The surface this nanobody covers on the DUF5776 domain-containing protein of Staphylococcus equorum is a stretch of strand and its neighbouring loops. It offers hydrophobic side chains, several charged ones, and backbone groups available for hydrogen bonding.

Target sequence: MTADKAFVTEINLNKIEGYVSHIPKSVEVIKKCKLYETISFNNDPIKTLKPGMTLDIVDLAFTDKLTPRLKTSDGYYLTANEKFVDIIN

Starting nanobody (VHH): QVQLQESGGGLVQPGGSLRLSCAASGRSISDYAASWFRQAPGKEREFVAVAGSDGGNAFYADSVQGRFTVSRDDAKNTVYLQMNSLKPEDTAVYYCAIGPTFSIRGLAAYWGQGTQVTVSS

In silico complex, binder last:
């Protein structure tokens, strides 16, 4: 039973709605959020980010459960959710 | 420490189907994202599909959306790519990758050696 189900995991996620979908050069914070040392956000944040702040981005990375995260040039992580960030280029 | 072996590639006519497999050894893939990339001659390697460790999420490149399905069988330590409605543009070496994170740039921790898919009439 489980073997047949394990061969058919079709996830029809045509898009990552509401998230940044490519690696931007930088982003602007548009809603208060946090900056973290780890991609999982499992430690205390290192900084609160206020609207208007900008960050240089080097990667769009994903947790093992595929939550997207932006990686800054300083090696930190923040949300890739478009409610909190806008792409600047 | 982790080794990945892709199989299932080959020559197929346009409109045809292939199913690629990626057998992992040395470590369970259950806590890892599992992904497929491809590289055509003279082009940069590009993202194709990724399956999350929880089995619920998957993302696809726009060029394969609706035609390809990524899946995994953690009990067999294997990742799959079902490729339907194949086009000549899908001709490439297909690579499996796993890691505790996934990056569209292909910064995964472990890579397979690739399997050739050729779509030609």
């Amino acid at each position: 039973m489980t073997a047949d189900k394990a061969f058919v995991t079709e996830i029809n996620l045509n898009k990552i709605e509401g998230y940044v979908s490519h690696i931007p050069k930088s982003v602007e914070v548009i809603k208060k959020c946090k900056l973290y040392e780890t991609i999982s956000f499992n430690n205390d944040p290192i900084k609160t980010l206020k609207p208007g702040m900008t960050l240089d981005i080097v990667d769009l990375a994903f947790t093992d459960k595929l939550t997207p995260r932006l990686k800054t040039s300083d090696g930190y992580y923040l949300t890739a959710n478009e409610k909190f960030v806008d792409i600047i280029n | 420490q982790v080794q990945l072996q892709e199989s299932g590639g080959g020559l197929v006519q346009p409109g045809g189907s292939l199913r690629l497999s990626c057998a992992a050894s040395g470590r369970s893939i259950s806590d890892y994202a599992a992904s497929w990339f491809r590289q055509a001659p003279g082009k940069e390697r590009e993202f194709v599909a990724v399956a999350g460790s929880d089995g619920g999420n998957a993302f696809y490149a726009d060029s394969v959306q609706g035609r390809f399905t990524v899946s995994r069988d953690d009990a067999k330590n294997t990742v799959y790519l079902q490729m339907n409605s194949l086009k000549p543009e899908d001709t490439a070496v297909y690579y499996c990758a796993i890691g505790p994170t996934f990056s569209i740039r292909g910064l995964a921790a472990y890579w397979g050696q690739g399997t050739q898919v050729t779509v030609s009439s």

Residues are numbered sequentially along each chain, not by an antibody scheme. All structures and effects on binding described here are computed, not measured in a laboratory. Each candidate carries replacements in the parent, the best binder so far.

## Isoleucine at 57

In CDR2, Asn57 hydrogen-bonds to the backbone of target Lys65 and rests against target Leu66. Would you keep p.Asn57Ile or drop it? Either way, predicted binding hardly shifts, so the parent stays. Isoleucine still meets target Leu66 but loses the hydrogen bond, which suggests that bond contributes little.

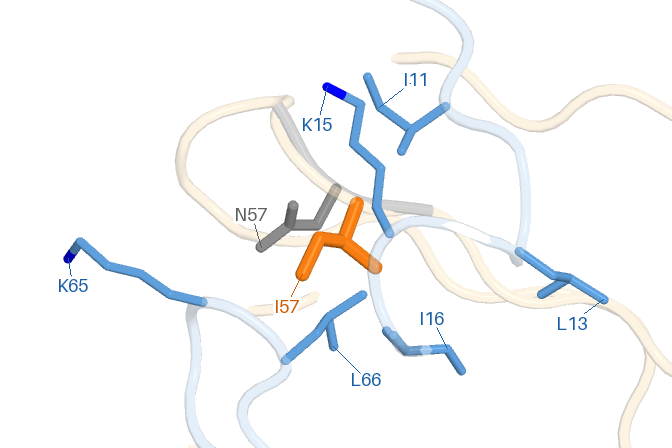
The p.Asn57Ile site, with the old side chain gray, the new one orange, and target residues including Lys65 and Leu66 blue. In every panel, a dashed line is a polar contact in that particular model; only those that persist from model to model count as bonds in the text.

## Arginine at 107

Leu107 in CDR3 only grazes target Asp59. What does p.Leu107Arg do to affinity? The prediction leaves it about the same, and the parent stands. Arginine finds no lasting partner despite the nearby acid, although binder Ile104 now reaches target Leu13.

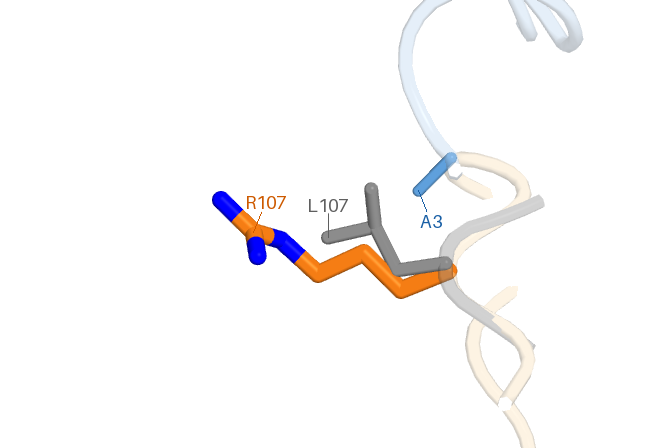
The p.Leu107Arg site with target Ala3, the parent overlaid on the new pose.

## Threonines at 100 and 105

In CDR3, Pro100 shares a backbone hydrogen bond with target Asp64, while Arg105 lies against target Ile23 and bonds to the backbone of target Val58. Is p.Pro100Thr with p.Arg105Thr harmful or helpful? Neither, apparently, in the model, and the pair is set aside.

In a shifted pose, Thr100 keeps the backbone bond, Thr105 touches and hydrogen-bonds to target Asp59, and the backbone of binder Gly56 bonds to target Lys15. Gains and losses may cancel.

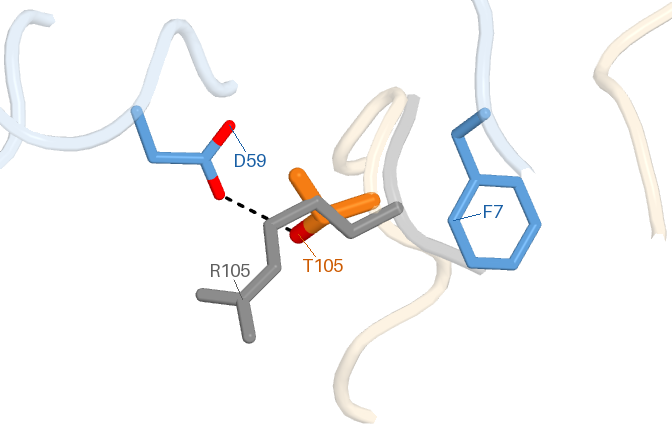
The p.Arg105Thr site with target Phe7 and Asp59, the parent overlaid on the new pose.

## Tyrosine at 53, alanine at 103

Ser53 in CDR2 nestles against target Asp64, hydrogen-bonding to its backbone and side chain, and Ser103 in CDR3 bonds to target Asp59. How is binding affected by p.Ser53Tyr with p.Ser103Ala? Negatively, the model predicts, so the parent stays.

No reliable pose emerges. Tyrosine may crowd a tight polar site, and alanine lacks serine's hydroxyl, but neither can be blamed alone.

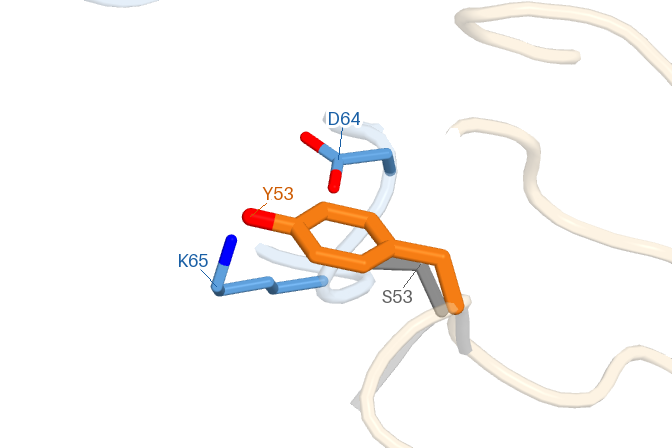
The p.Ser53Tyr site with target Asp64 and Lys65, the candidate placed on the parent's pose.

## Tyrosine at 59

Phe59 in CDR2 sits among target Leu13, Ile16, Phe62 and Leu66. Is p.Phe59Tyr worth synthesizing for tighter binding? Probably not; computed binding looks unchanged, and phenylalanine stays. As the pose moves, the ring loses target Leu13 but keeps its other partners, and binder Asp62 bonds to the backbone of target Asn14, perhaps an even trade.

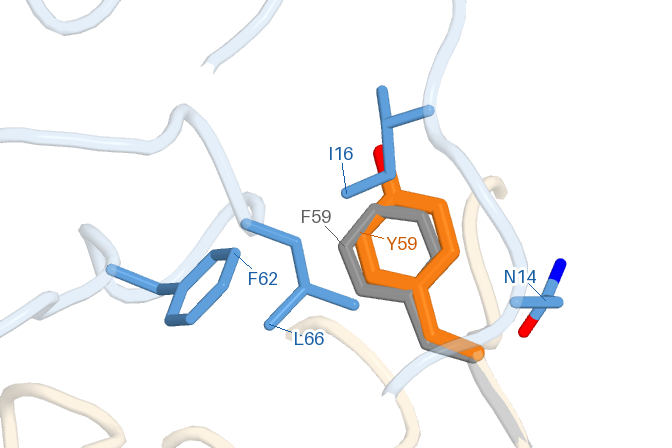
The p.Phe59Tyr site with target Asn14, Ile16, Phe62 and Leu66, the parent overlaid on the new pose.

## Tyrosine at 52

Gly52 in CDR2 brushes target Asp64 and Leu66. Would you keep p.Gly52Tyr? Drop it; predicted binding suffers. The model cannot place this candidate with confidence, possibly because a large ring has no room where glycine lets the loop approach the target.

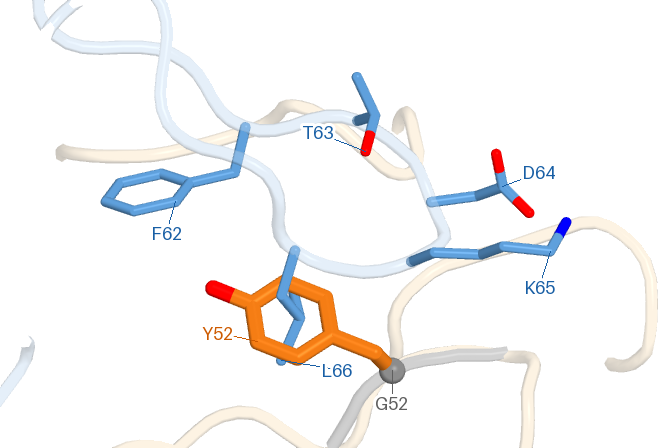
The p.Gly52Tyr site with target Phe62 through Leu66, the candidate placed on the parent's pose.

## Asparagine at 56

Gly56 in CDR2 has no stable contact with the target. What does p.Gly56Asn do to affinity? It leaves predicted affinity essentially alone and is not adopted. Asparagine finds no partner either, so this position probably lies outside the working interface.

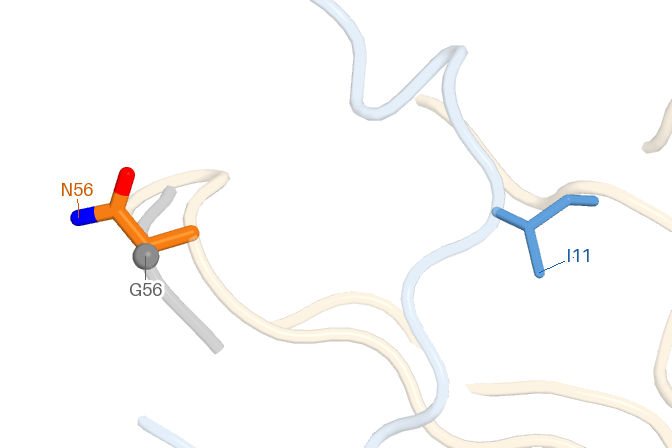
The p.Gly56Asn site with target Ile11.

## Phenylalanine at 57, methionine at 101

Asn57 engages target Lys65 and Leu66, and Thr101 in CDR3 leans on target Ile39. Does p.Asn57Phe with p.Thr101Met help or harm? Neither, by the prediction, and the parent remains.

The pose shifts, with Met101 reaching target Tyr77 as well as Ile39, and binder Phe59 gaining target Ile11. Phe57 loses the hydrogen bond and only skims target Leu66, which may offset the added packing.

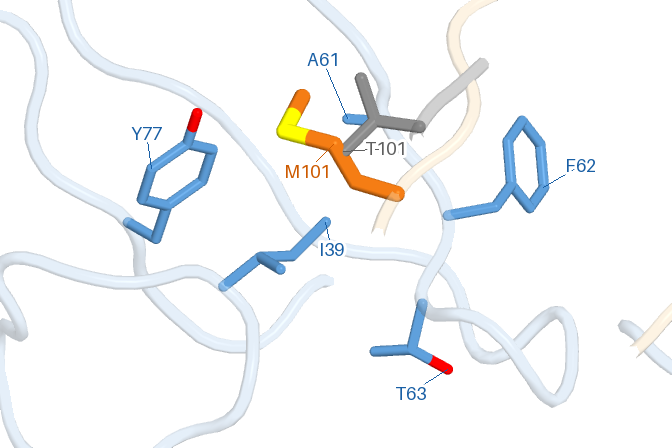
The p.Thr101Met site with target residues including Ile39 and Tyr77.

## Leucine at 104

Ile104 in CDR3 rests against target Phe62. How does binding respond to p.Ile104Leu? Positively, the model predicts, and this candidate becomes the parent.

In a new pose, Leu104 settles among target Ile11, Leu13, Ile23, Leu60 and Phe62, and its backbone pairs with those of target Ile11 and Leu60. Binder Phe47 gains target Ile11, binder Ser103 gains target Ala61, and the backbone of binder Arg105 bonds to target Asp59. Leucine branches one carbon farther from the backbone than isoleucine, which probably lets it enter this hydrophobic pocket while the main chains draw together.

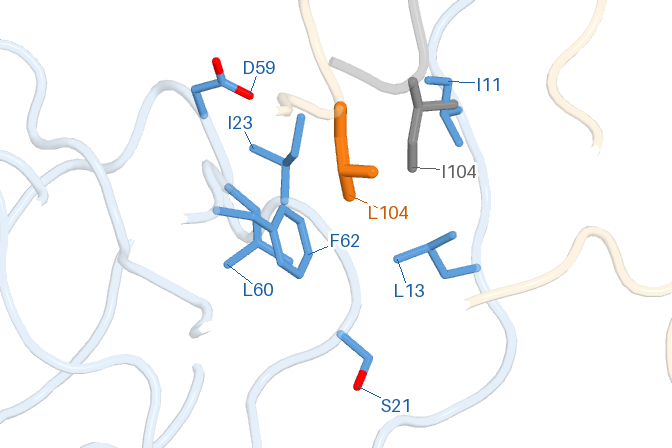
The p.Ile104Leu site with target residues including Ile11, Leu13, Ile23, Leu60 and Phe62, the earlier binder overlaid on the new pose.

## Aspartate at 57

Asn57 still bonds to the backbone of target Lys65 and touches target Leu66. If you want tighter binding, should you make p.Asn57Asp? Probably not; modelled binding is about the same, so the parent stays. Aspartate makes only glancing contact with both residues, and no salt bridge forms with the lysine.

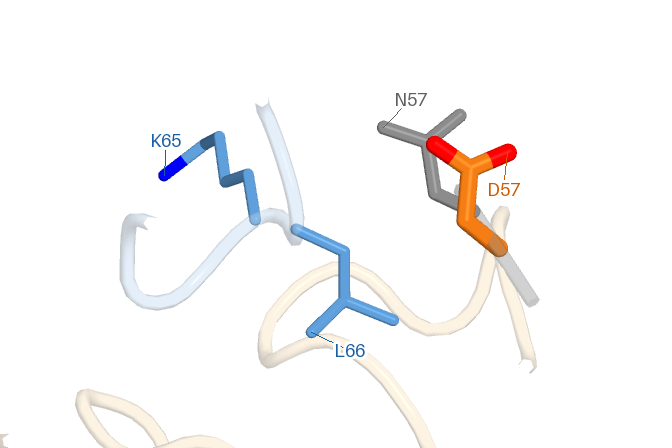
The p.Asn57Asp site with target Lys65 and Leu66.

## Valine at 104

Leu104 fills the hydrophobic pocket and pairs with the backbones of target Ile11 and Leu60. Would you keep p.Leu104Val or drop it? Drop it; predicted binding suffers badly. Valine retains only target Ile23 and loses the backbone bonds. Shorter, and branched at the beta carbon beside the main chain, it likely cannot reach as deep.

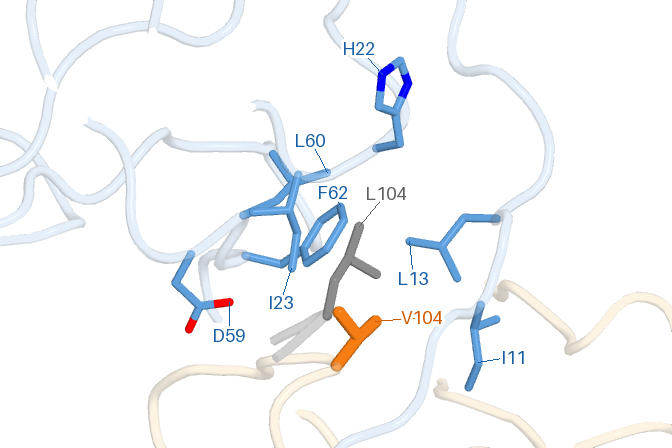
The p.Leu104Val site with target residues including Ile11, Ile23, Leu60 and Phe62.

## Proline at 57

The parent's Asn57 holds the backbone of target Lys65 and lies against target Leu66. What does p.Asn57Pro do to affinity? It raises predicted affinity, giving a new parent.

Proline keeps only target Leu66, as isoleucine did in an earlier parent without benefit, so contacts do not explain the gain. Its ring may hold CDR2 in a suitable shape, a restraint that isoleucine, phenylalanine and aspartate cannot supply.

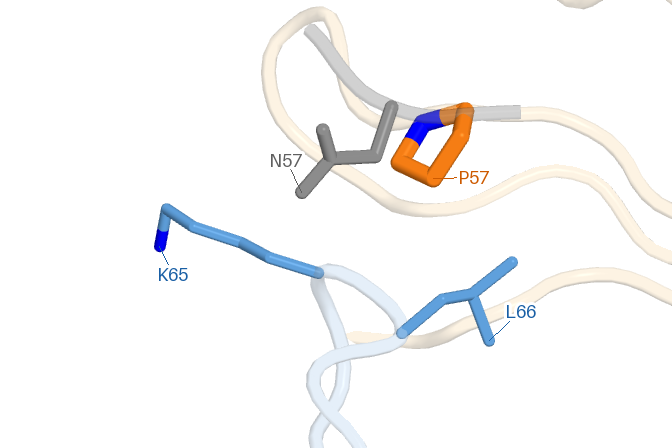
The p.Asn57Pro site with target Lys65 and Leu66.

## Valine at 33, arginine at 108

Ala33 in CDR1 just reaches target Asp64 and Leu66, and Ala108 in CDR3 grazes target Asp4. Is p.Ala33Val with p.Ala108Arg harmful or helpful? Helpful, apparently, in the model, and both pass into the parent.

Val33 now packs against target Asp64 and Leu66, while Arg108 forms a salt bridge with target Asp4 and lies on target Ala6. Binder Ser53 and Asp54 gain hydrogen bonds to target Lys65, and binder Thr101 meets target Ile39, though some packing on target Lys65 and Asp59 is lost. Filling a gap and pairing charges are both plausible causes, and this candidate cannot separate them.

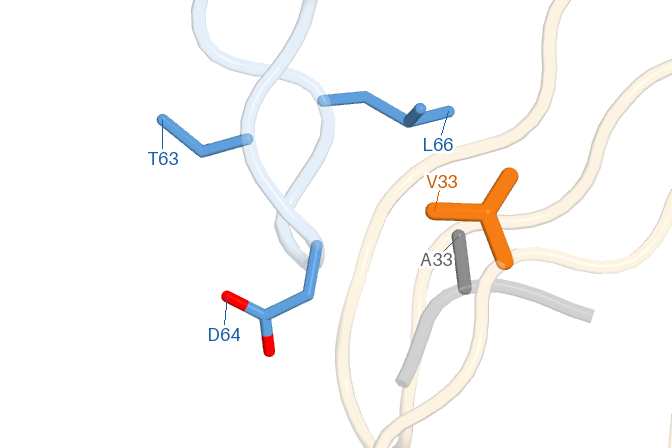
The p.Ala33Val site with target Thr63, Asp64 and Leu66.

## Isoleucine at 104

Beyond its earlier pocket contacts, Leu104 now touches target His22 and bonds through its backbone to target Asp59. How is binding affected by the reversal p.Leu104Ile? Very negatively, in the prediction, so leucine stays.

Isoleucine keeps the backbone pairing and most packing, and adds target Glu10, but loses target His22 and Asp59. Binder Tyr110 also leaves target Ala3. These modest changes only partly explain so large a drop; beta branching may fit poorly here.

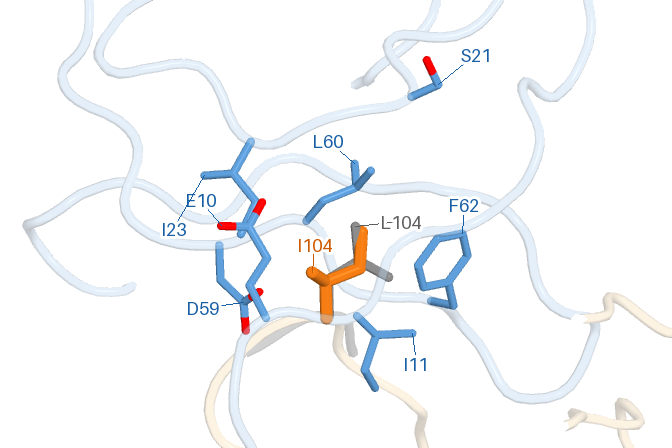
The p.Leu104Ile site with target residues including Glu10, Ile11, Ile23, Asp59 and Leu60.

## Serine at 100, glycine at 109

Pro100 now only brushes target Asp64, while Ala109 in CDR3 pairs its backbone with that of target Lys5. Is p.Pro100Ser with p.Ala109Gly worth synthesizing? Probably not; predicted binding looks unchanged, and the parent stands.

Ser100 has no lasting contact, and Gly109 pairs with target Ala3 instead. Other contacts rearrange, perhaps in balance: binder Arg105 gains backbone pairing with target Phe7, for example, while binder Leu104 loses its bond to target Asp59.

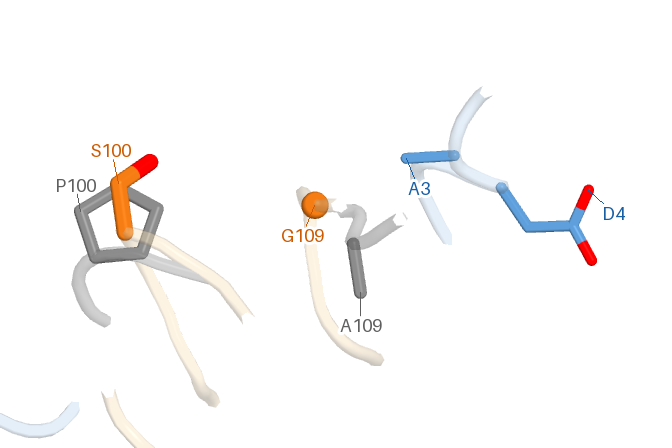
The p.Ala109Gly and p.Pro100Ser sites with target Ala3 and Asp4.

## Serine at 109

Ala109 shares a backbone hydrogen bond with target Lys5. Would you keep p.Ala109Ser? Drop it; computed binding falls sharply.

Serine loses that bond and only skims target Thr2 and Ala3. The pose shifts, parting binder Phe37 from target Ile11, and binder Phe47 and Phe59 from target Leu13. Even an added hydroxyl may be too much where the backbones meet.

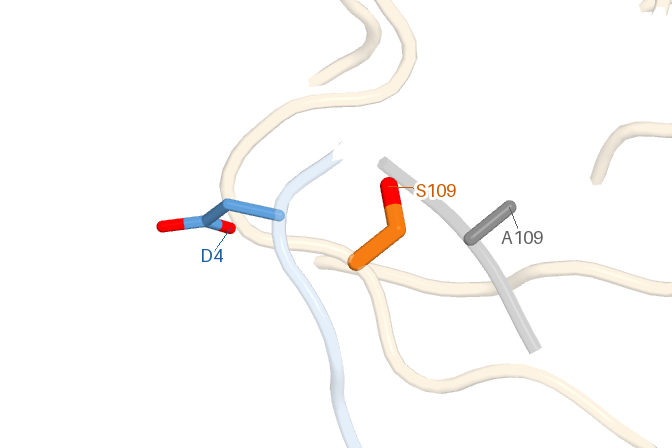
The p.Ala109Ser site with target Asp4.

## Isoleucine at 109

With Ala109 still paired to target Lys5, what does p.Ala109Ile do to affinity? It greatly reduces predicted affinity, and alanine stays.

Isoleucine loses the pairing and merely grazes target Thr2 and Asp4. Binder Phe37 and Phe47 lose target Ile11 and Leu13 respectively, and binder Leu104 loses its backbone bond to target Ile11. Taken with the glycine and serine candidates, this suggests little room beyond a methyl group.

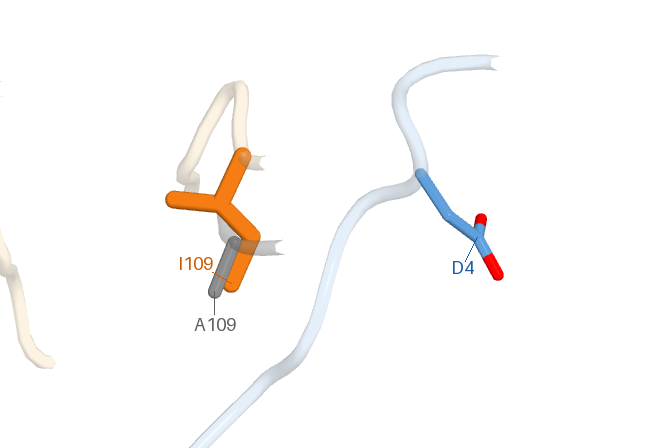
The p.Ala109Ile site with target Asp4.

## Histidine at 31, valine at 104

Asp31 in CDR1 lightly touches target Asp64, and Leu104 occupies the target's pocket. Is p.Asp31His with p.Leu104Val harmful or helpful? Very harmful, by the prediction, so neither is kept.

His31 stays marginal. Val104 keeps the backbone pairing but loses target Leu13, His22, Asp59 and Phe62. Binder Asp54 gains a salt bridge with target Lys65, while binder Arg105 loses its own with target Glu10. Valine is the likelier cause, since it fared badly alone in an earlier parent.

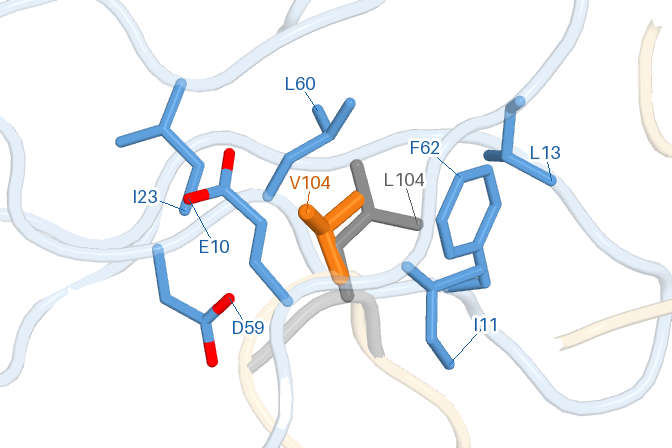
The p.Leu104Val site with target residues including Glu10, Ile11, Leu13, Leu60 and Phe62.

## What the target wants

The best design combines p.Ala33Val, p.Asn57Pro, p.Ile104Leu and p.Ala108Arg. It is predicted to bind far better than the start, with a confidently modelled interface.

Final nanobody: QVQLQESGGGLVQPGGSLRLSCAASGRSISDYVASWFRQAPGKEREFVAVAGSDGGPAFYADSVQGRFTVSRDDAKNTVYLQMNSLKPEDTAVYYCAIGPTFSLRGLRAYWGQGTQVTVSS

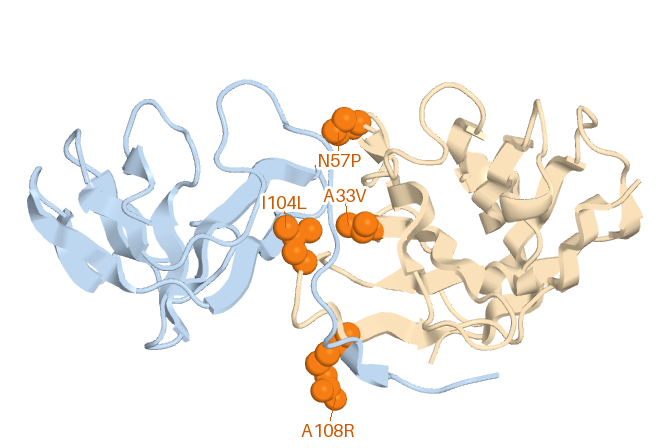
The whole final complex, with the target pale blue, the binder pale orange, and side chains that differ from the start as orange spheres.

The predictions favor a CDR3 that pairs its backbone with the target's: binder Phe102 with target Phe62, Leu104 with target Ile11 and Leu60, Leu107 with target Phe7, and Ala109 with target Lys5. The clearest preferences are leucine at binder position 104, filling the hydrophobic pocket, and a very small residue at 109, alanine or possibly glycine.

Around that core, binder aromatics at 37, 47 and 59 cover the hydrophobic surface near target Ile11 and Leu13. The predictions also favor binder Pro57 beside target Leu66 and, as a pair, Val33 against target Asp64 and Leu66 with Arg108 facing target Asp4.

In the binder, they argue against beta-branched residues at 104, serine or isoleucine at 109, a bulky ring at 52, and exchanging the hydrogen-bonding serines at 53 and 103 together for tyrosine and alanine.